User: How can an antibody grip a patch of strands and loops that offers mostly polar side chains, positive charges and bare glycine backbone? The target is a polymer-forming cytoskeletal protein from Actinomycetes.

Target sequence: MRTENGKIENRTTLTEYLQLHGMWVGDCTVTHGAHLQLHGTITGDLTVGKGSTATVHGMVSGHLTAIGRVEVAGMVVGRATGGGLTVARGAHVGR

Starting antibody Fv: VH: EVQLVESGGGLVQPGGSLRLSCAASGFTLDDYFIHWVRKAPGKGLEWVARILTDDGSTRYADSVKGRFTISADTSKNTAYLQMNSLRAEDTAVYYCSREDVNSPRIFDYWGQGTLVTVSS VL: DIQMTQSPSSLSASVGDRVTITCRASQDDVGYLAWYQEKPGKAPKLLIYSADKLGSGVPSRFSGSRSGTDFTLTISSLQPEDFATYYCQQAINPPFTFGQGTKVEIK

Here is the predicted structure of the unmutated complex.
Amino acid sequence: MRTENGKIENRTTLTEYLQLHGMWVGDCTVTHGAHLQLHGTITGDLTVGKGSTATVHGMVSGHLTAIGRVEVAGMVVGRATGGGLTVARGAHVGR
Amino acid sequence: EVQLVESGGGLVQPGGSLRLSCAASGFTLDDYFIHWVRKAPGKGLEWVARILTDDGSTRYADSVKGRFTISADTSKNTAYLQMNSLRAEDTAVYYCSREDVNSPRIFDYWGQGTLVTVSS
Amino acid sequence: DIQMTQSPSSLSASVGDRVTITCRASQDDVGYLAWYQEKPGKAPKLLIYSADKLGSGVPSRFSGSRSGTDFTLTISSLQPEDFATYYCQQAINPPFTFGQGTKVEIK
């Protein structure tokens, strides 16, 4: 299971487990049943596809689309939408 | 009514092969992962493999990689586990279970299991 | 891989008792934890998903809770049909590992 403390650049998809404490530069799509554990930052939009999951403790600077399952415990600056979305008490979601 | 029915278990010698089937009814395999989970005598549950029928992607436990192959035939609404190079430690009841891709990480229905015995 | 350490391995209880079973995850990234009931000759039955959500058709005497990496299954008032083996499972990422099980027996 991968942990990343630095930057990830020039990637748009995540197809395996990632625990990210650093930064994903740009948009991120979680697919192929992967899980994103976000403690750091996605600087763009986050999309979590069918069969995939994410837990957001850190920040999504853009919009979140939860087709799979996503728990937000941190911050989404943009809109958070989708049938798989759960927003924890104390989380911040824009608009 | 959602059901999963496993079949194809039996007695086999070490080094042999078996193919298990998981026949689904009350739902179609589209939009589901199918999992195999086994329970060896005197031991707990052990996850074995999964397939997403949508894209055919597969994952395996380390204990079975290279020996077992999970597959699905959506026209028959059935998943399969091809087991090769069988060992005594593969003796178990084998269950299949489903996971909805629209509500992932929930294994809500299980079959009754099929017994595989690997013995000289 | 995420290991699940389940305790106790067995316990004896009477009908009406409050029963508590615990699992500890080896990592703090386990929000998708399930609890199953297994009886001899029967398929495993989902009791709890996502640590604290009750499965379909599961009696309300079953509940789950989480504190950090510690997960608890509670049976508030044990019934005769609840004598079984219980397993936790992390459901976040393959391999989807189980605890070793807890056998609940009649005192």

Expert: Such a surface generally calls for close fit and hydrogen bonds that replace those made with water. Every structure and outcome here is predicted, and none is measured. Numbering is sequential along each chain; antibody residues carry VH or VL, and unprefixed residues are the target's.

User: I need a binder at least as good as the starting design. Does VH N102L clear that bar?

Expert: No, it is predicted to fall far short. The asparagine only grazes K50 and I67, yet the mutant has no reliable pose. Such light contacts do not explain the drop.

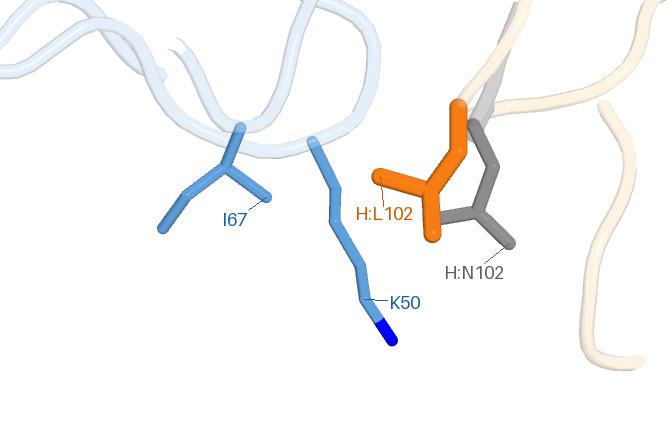
VH N102L overlaid on the earlier pose near K50 and I67, with the old side chain gray, the new orange and target residues blue. The close-ups each come from a single predicted structure, whose polar contacts are dashed; a bond that most other predictions lack is treated as absent in the text.

User: Characterise the effect of VH R105Y on binding.

Expert: Strongly unfavourable, as modelled. Arginine hydrogen-bonds to the backbones of G33 and G51 and rests against T53. Tyrosine probably cannot bridge those two loops, and no dependable complex emerges.

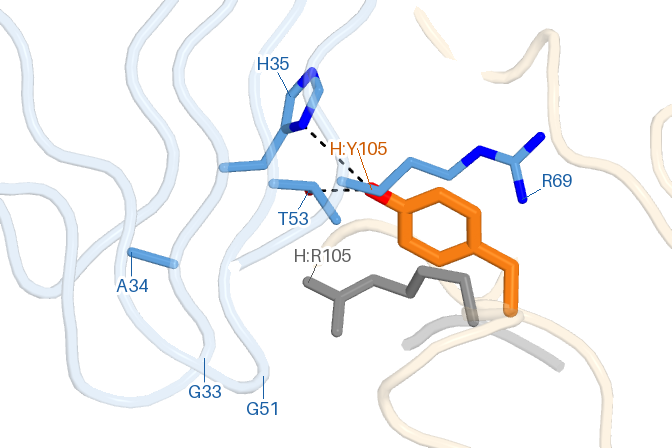
VH R105Y with G33, G51 and T53.

User: Is VL D29I a help, a hindrance, or neither?

Expert: A predicted help, and this mutant becomes the current lead. Aspartate hydrogen-bonds to Q37, whereas isoleucine makes no lasting contact. VL D28 takes over the Q37 bond and VL Y32 gains packing against H35, so the benefit may come from the loop settling differently.

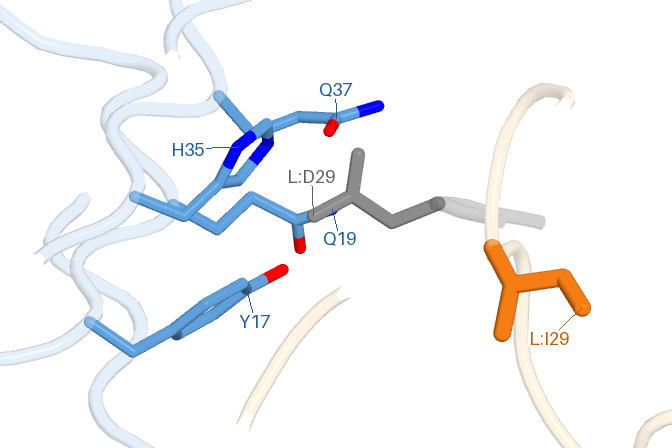
VL D29I with Y17, H35 and Q37.

User: Which way does VL Y32W shift affinity?

Expert: Downward, by prediction. Tryptophan keeps tyrosine's packing against H35, T53 and R69 and adds a hydrogen bond to T55, while new packing appears elsewhere. These gains leave the decline unexplained.

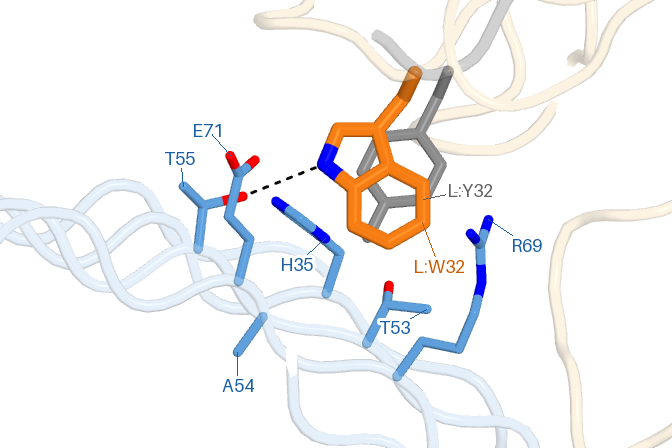
VL Y32W with H35, T53, T55 and R69.

User: Does VH V101F at least match the current lead?

Expert: No, its computed binding is far poorer. Valine lies against K50 and G51 and makes a backbone-to-backbone hydrogen bond with G51. Phenylalanine leaves the pose uncertain, perhaps because its bulk prevents that close approach.

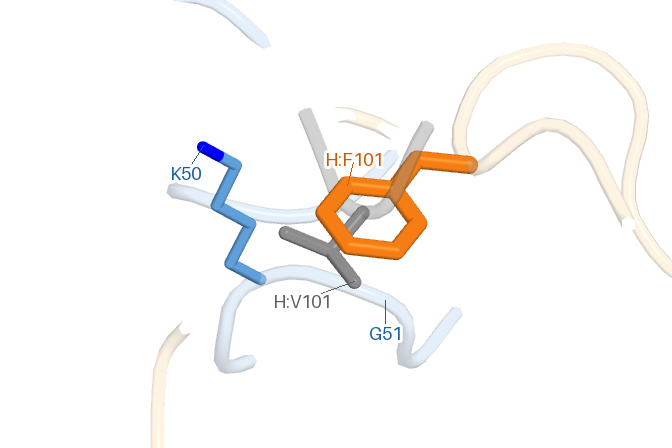
VH V101F with K50 and G51.

User: How would you characterise VH R105K?

Expert: Very unfavourable for predicted binding. Lysine keeps the G33 backbone bond but loses G51 and T53. Despite some new contacts elsewhere, the bonds from VH P104 to R69 and VL D28 to Q37 also disappear. Charge alone seems unable to replace arginine's branched hydrogen-bond donors.

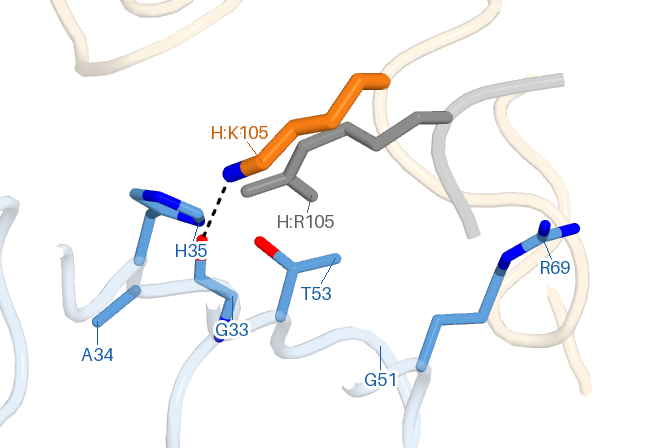
VH R105K with G33, G51 and T53.

User: What is your verdict on VH P104L?

Expert: A large hindrance, as modelled. Proline nestles against G51, T53 and R69, its backbone bonding to R69; leucine merely brushes R69. VH S103 gains contacts, but VH V101 loses its G51 packing and VH R105 its G51 bond, suggesting that proline organises the loop.

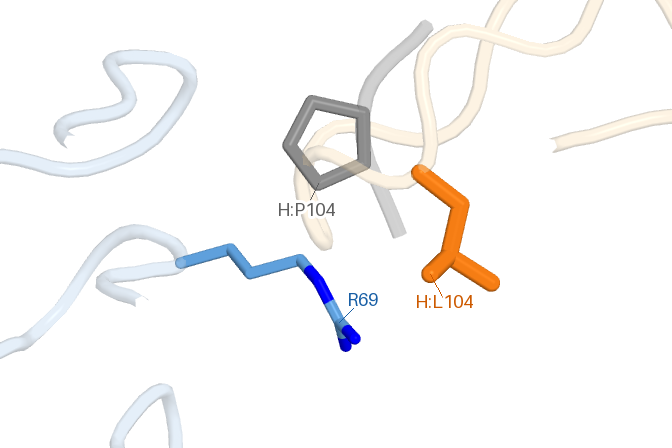
VH P104L with R69, the old binder overlaid on the new pose.

User: Predict how VH N102L shifts affinity in the current lead.

Expert: Upward; predicted affinity rises, and the edit joins VL D29I in the current lead. Asparagine skims K50, while leucine skims K50, I67 and G68. VL I92 gains packing against Y17, and VH D31 loses a salt bridge to K50. These contacts do not clearly explain the reversal, but this time the edit has VL D29I in the background.

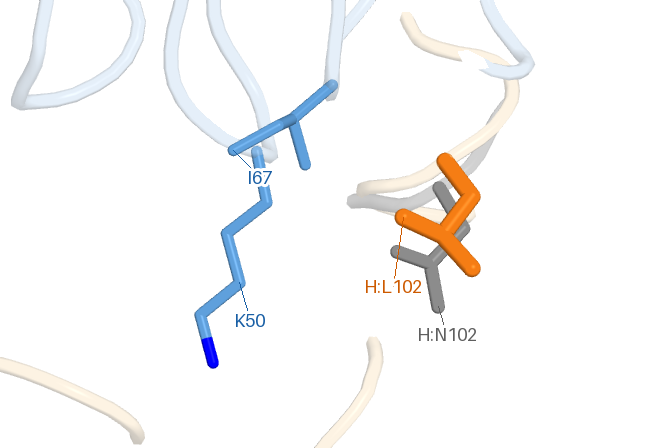
VH N102L with K50 and I67.

User: Is VH S103P at least as good as the current lead?

Expert: No, it is predicted to be far worse. Serine has no stable target contact, yet with proline the antibody cannot be placed reliably. Proline may force an unsuitable backbone shape on CDR-H3.

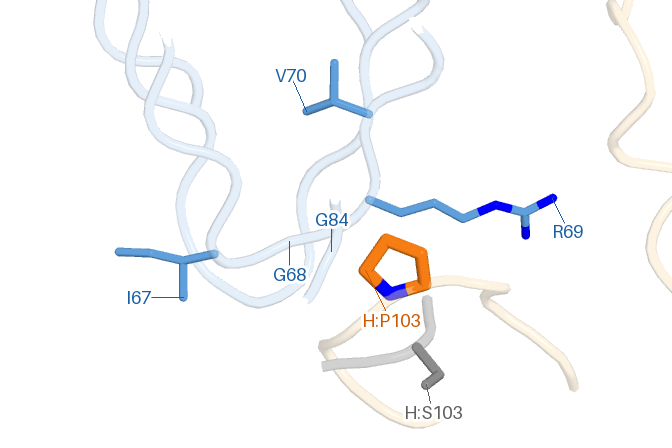
VH S103P overlaid on the earlier pose near I67, G68 and R69.

User: Describe the effect of VL Y32N.

Expert: Unfavourable: modelled binding suffers greatly. Tyrosine's ring spans H35, T53 and R69. Small, polar asparagine probably cannot cover that surface, and no convincing pose results.

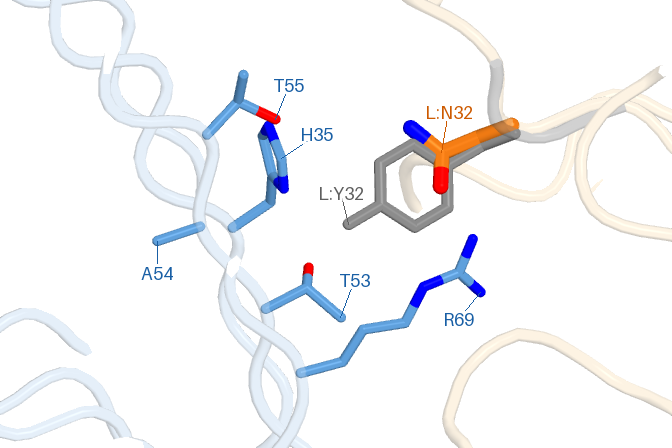
VL Y32N overlaid on the earlier pose near H35, T53 and R69.

User: Does VL Y32F help or hinder?

Expert: Neither, really, in the predictions, so the current lead keeps tyrosine. Phenylalanine covers H35, T53 and R69 too, suggesting that the ring matters and the hydroxyl is dispensable.

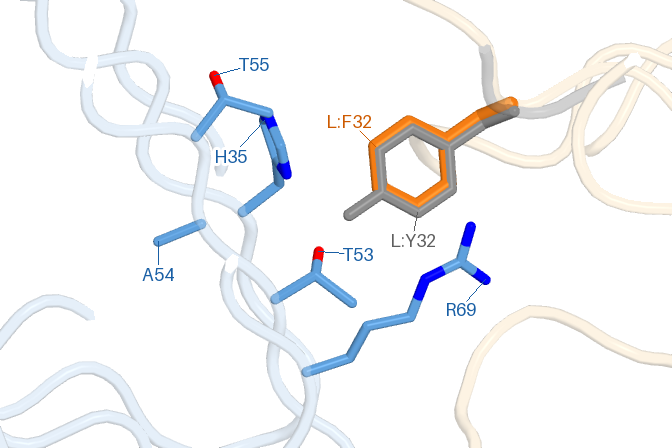
VL Y32F with H35, T53 and R69.

User: Where does VH R50H move affinity?

Expert: Sharply downward, as computed. This CDR-H2 arginine hydrogen-bonds to the backbone of target H32. Histidine may be too short to reach, and the mutant's placement is uncertain.

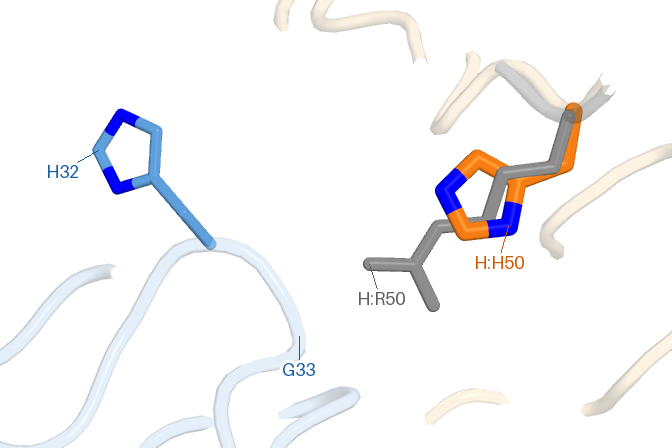
VH R50H overlaid on the earlier pose near H32 and G33.

User: Does VH F33Y clear the bar set by the current lead?

Expert: No, it misses by a wide predicted margin. Both rings sit against G51, and tyrosine adds a hydrogen bond to the G33 backbone. The contacts do not account for the loss, though stripping water from the hydroxyl could be costly.

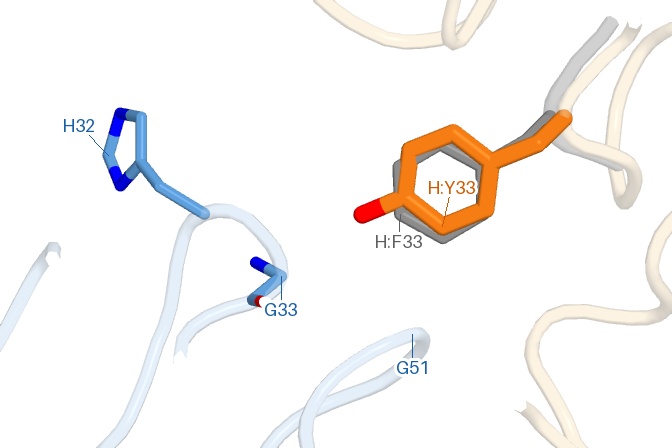
VH F33Y with H32, G33 and G51.

User: Characterise what VH V101R does to binding.

Expert: It is expected to suffer badly. Valine's fit against K50 and G51 gives way to an unresolved pose. As with phenylalanine, size may be the problem, here possibly compounded by repulsion from K50.

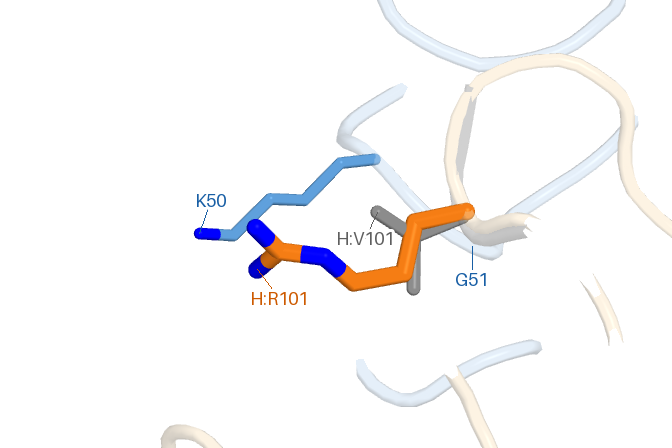
VH V101R overlaid on the earlier pose near K50 and G51.

User: And VH R105N: help, hindrance, or neither?

Expert: A major predicted hindrance. Asparagine, probably too short, holds none of arginine's contacts with G33, G51 and T53. The antibody shifts, forming new bonds to K50 and R69 but losing the backbone bonds from VH V101 to G51 and VH P104 to R69.

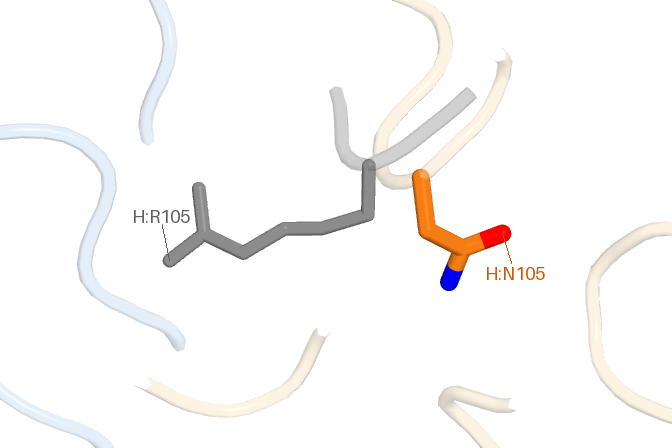
VH R105N, the old binder overlaid on the new pose, with no target residue near enough to draw.

User: In which direction does VH D55S take affinity?

Expert: Steeply downward, by prediction. Aspartate lies against target H32, while serine yields no trustworthy pose. Losing negative charge near a rather basic site may contribute.

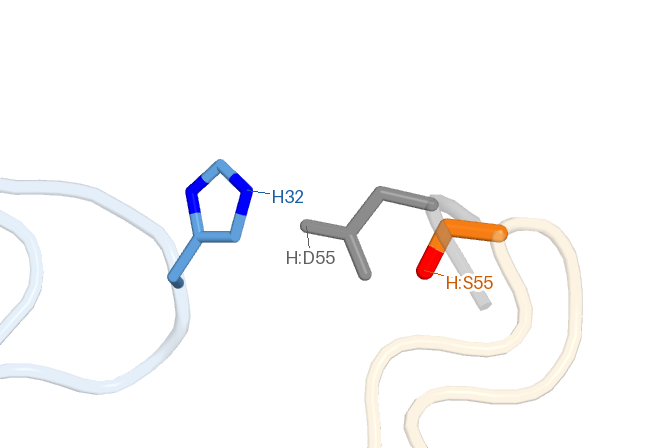
VH D55S overlaid on the earlier pose near H32.

User: Does VH S57A measure up to the current lead?

Expert: No, its modelled binding falls short. Both serine and alanine touch target H32, so the contacts offer no explanation; the hydroxyl may support the loop.

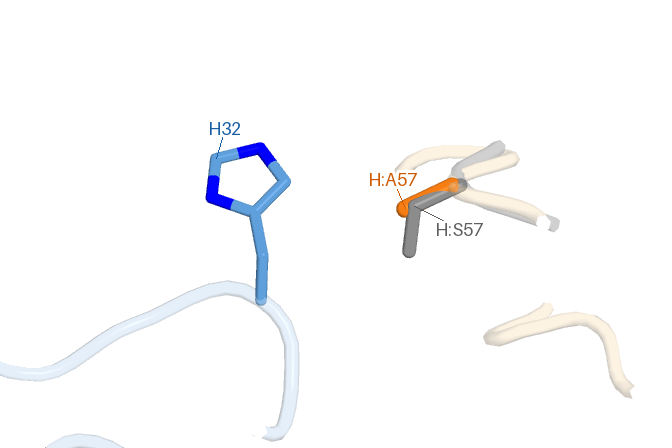
VH S57A with H32.

User: What effect does VH P104Q have?

Expert: A strongly unfavourable one on predicted binding. Proline fits against G51, T53, G68 and R69 and bonds to R69 through its backbone, but glutamine gives no credible complex. As with leucine, the compact, rigid ring is probably what is missed.

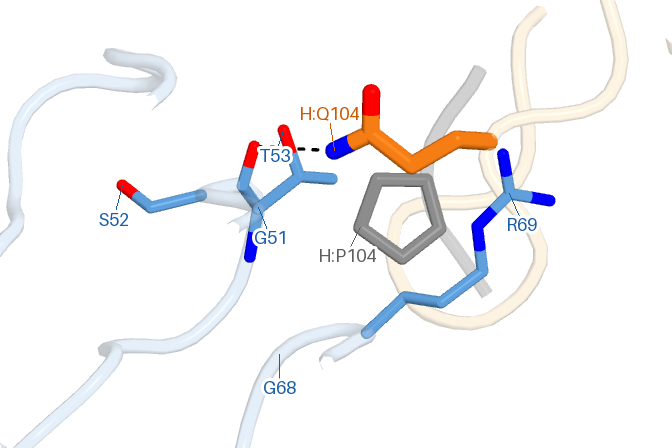
VH P104Q with G51, T53, G68 and R69.

User: Which design is best overall?

Expert: The one carrying VL D29I + VH N102L, which is predicted to bind far better than the start, with a confidently modelled interface.

Final sequence: VH: EVQLVESGGGLVQPGGSLRLSCAASGFTLDDYFIHWVRKAPGKGLEWVARILTDDGSTRYADSVKGRFTISADTSKNTAYLQMNSLRAEDTAVYYCSREDVLSPRIFDYWGQGTLVTVSS VL: DIQMTQSPSSLSASVGDRVTITCRASQDIVGYLAWYQEKPGKAPKLLIYSADKLGSGVPSRFSGSRSGTDFTLTISSLQPEDFATYYCQQAINPPFTFGQGTKVEIK

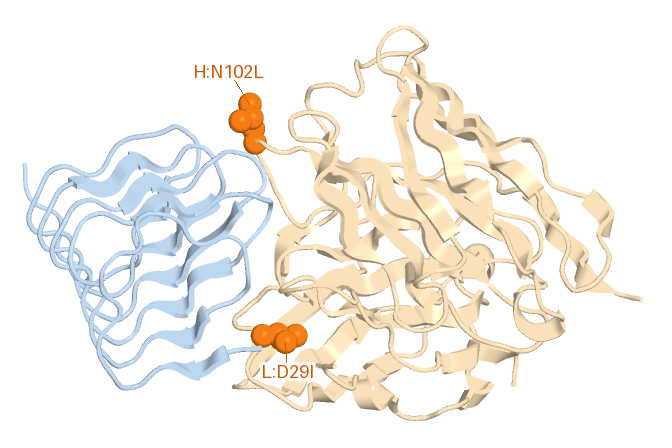
The whole final complex, with the target pale blue, the antibody pale orange and the side chains changed from the start as orange spheres.

User: What does this target want from a binder?

Expert: The predictions favour a CDR-H3 fitted closely around G51: compact valine at VH 101, proline at VH 104 against T53 and R69, and arginine at VH 105 bridging the G33 and G51 backbones. Around it, they favour phenylalanine at VH 33, tyrosine or phenylalanine at VL 32, and polar VH R50, VH D55 and VH S57 beside target H32.

The predicted gains come from hydrophobic side chains with little direct contact: isoleucine at VL 29 and, once that is present, leucine at VH 102. The predictions argue against bulk at VH 101, proline at VH 103, replacing VH P104 or VH R105, and enlarging the aromatic side chains at VH 33 or VL 32, even when that adds a hydrogen bond.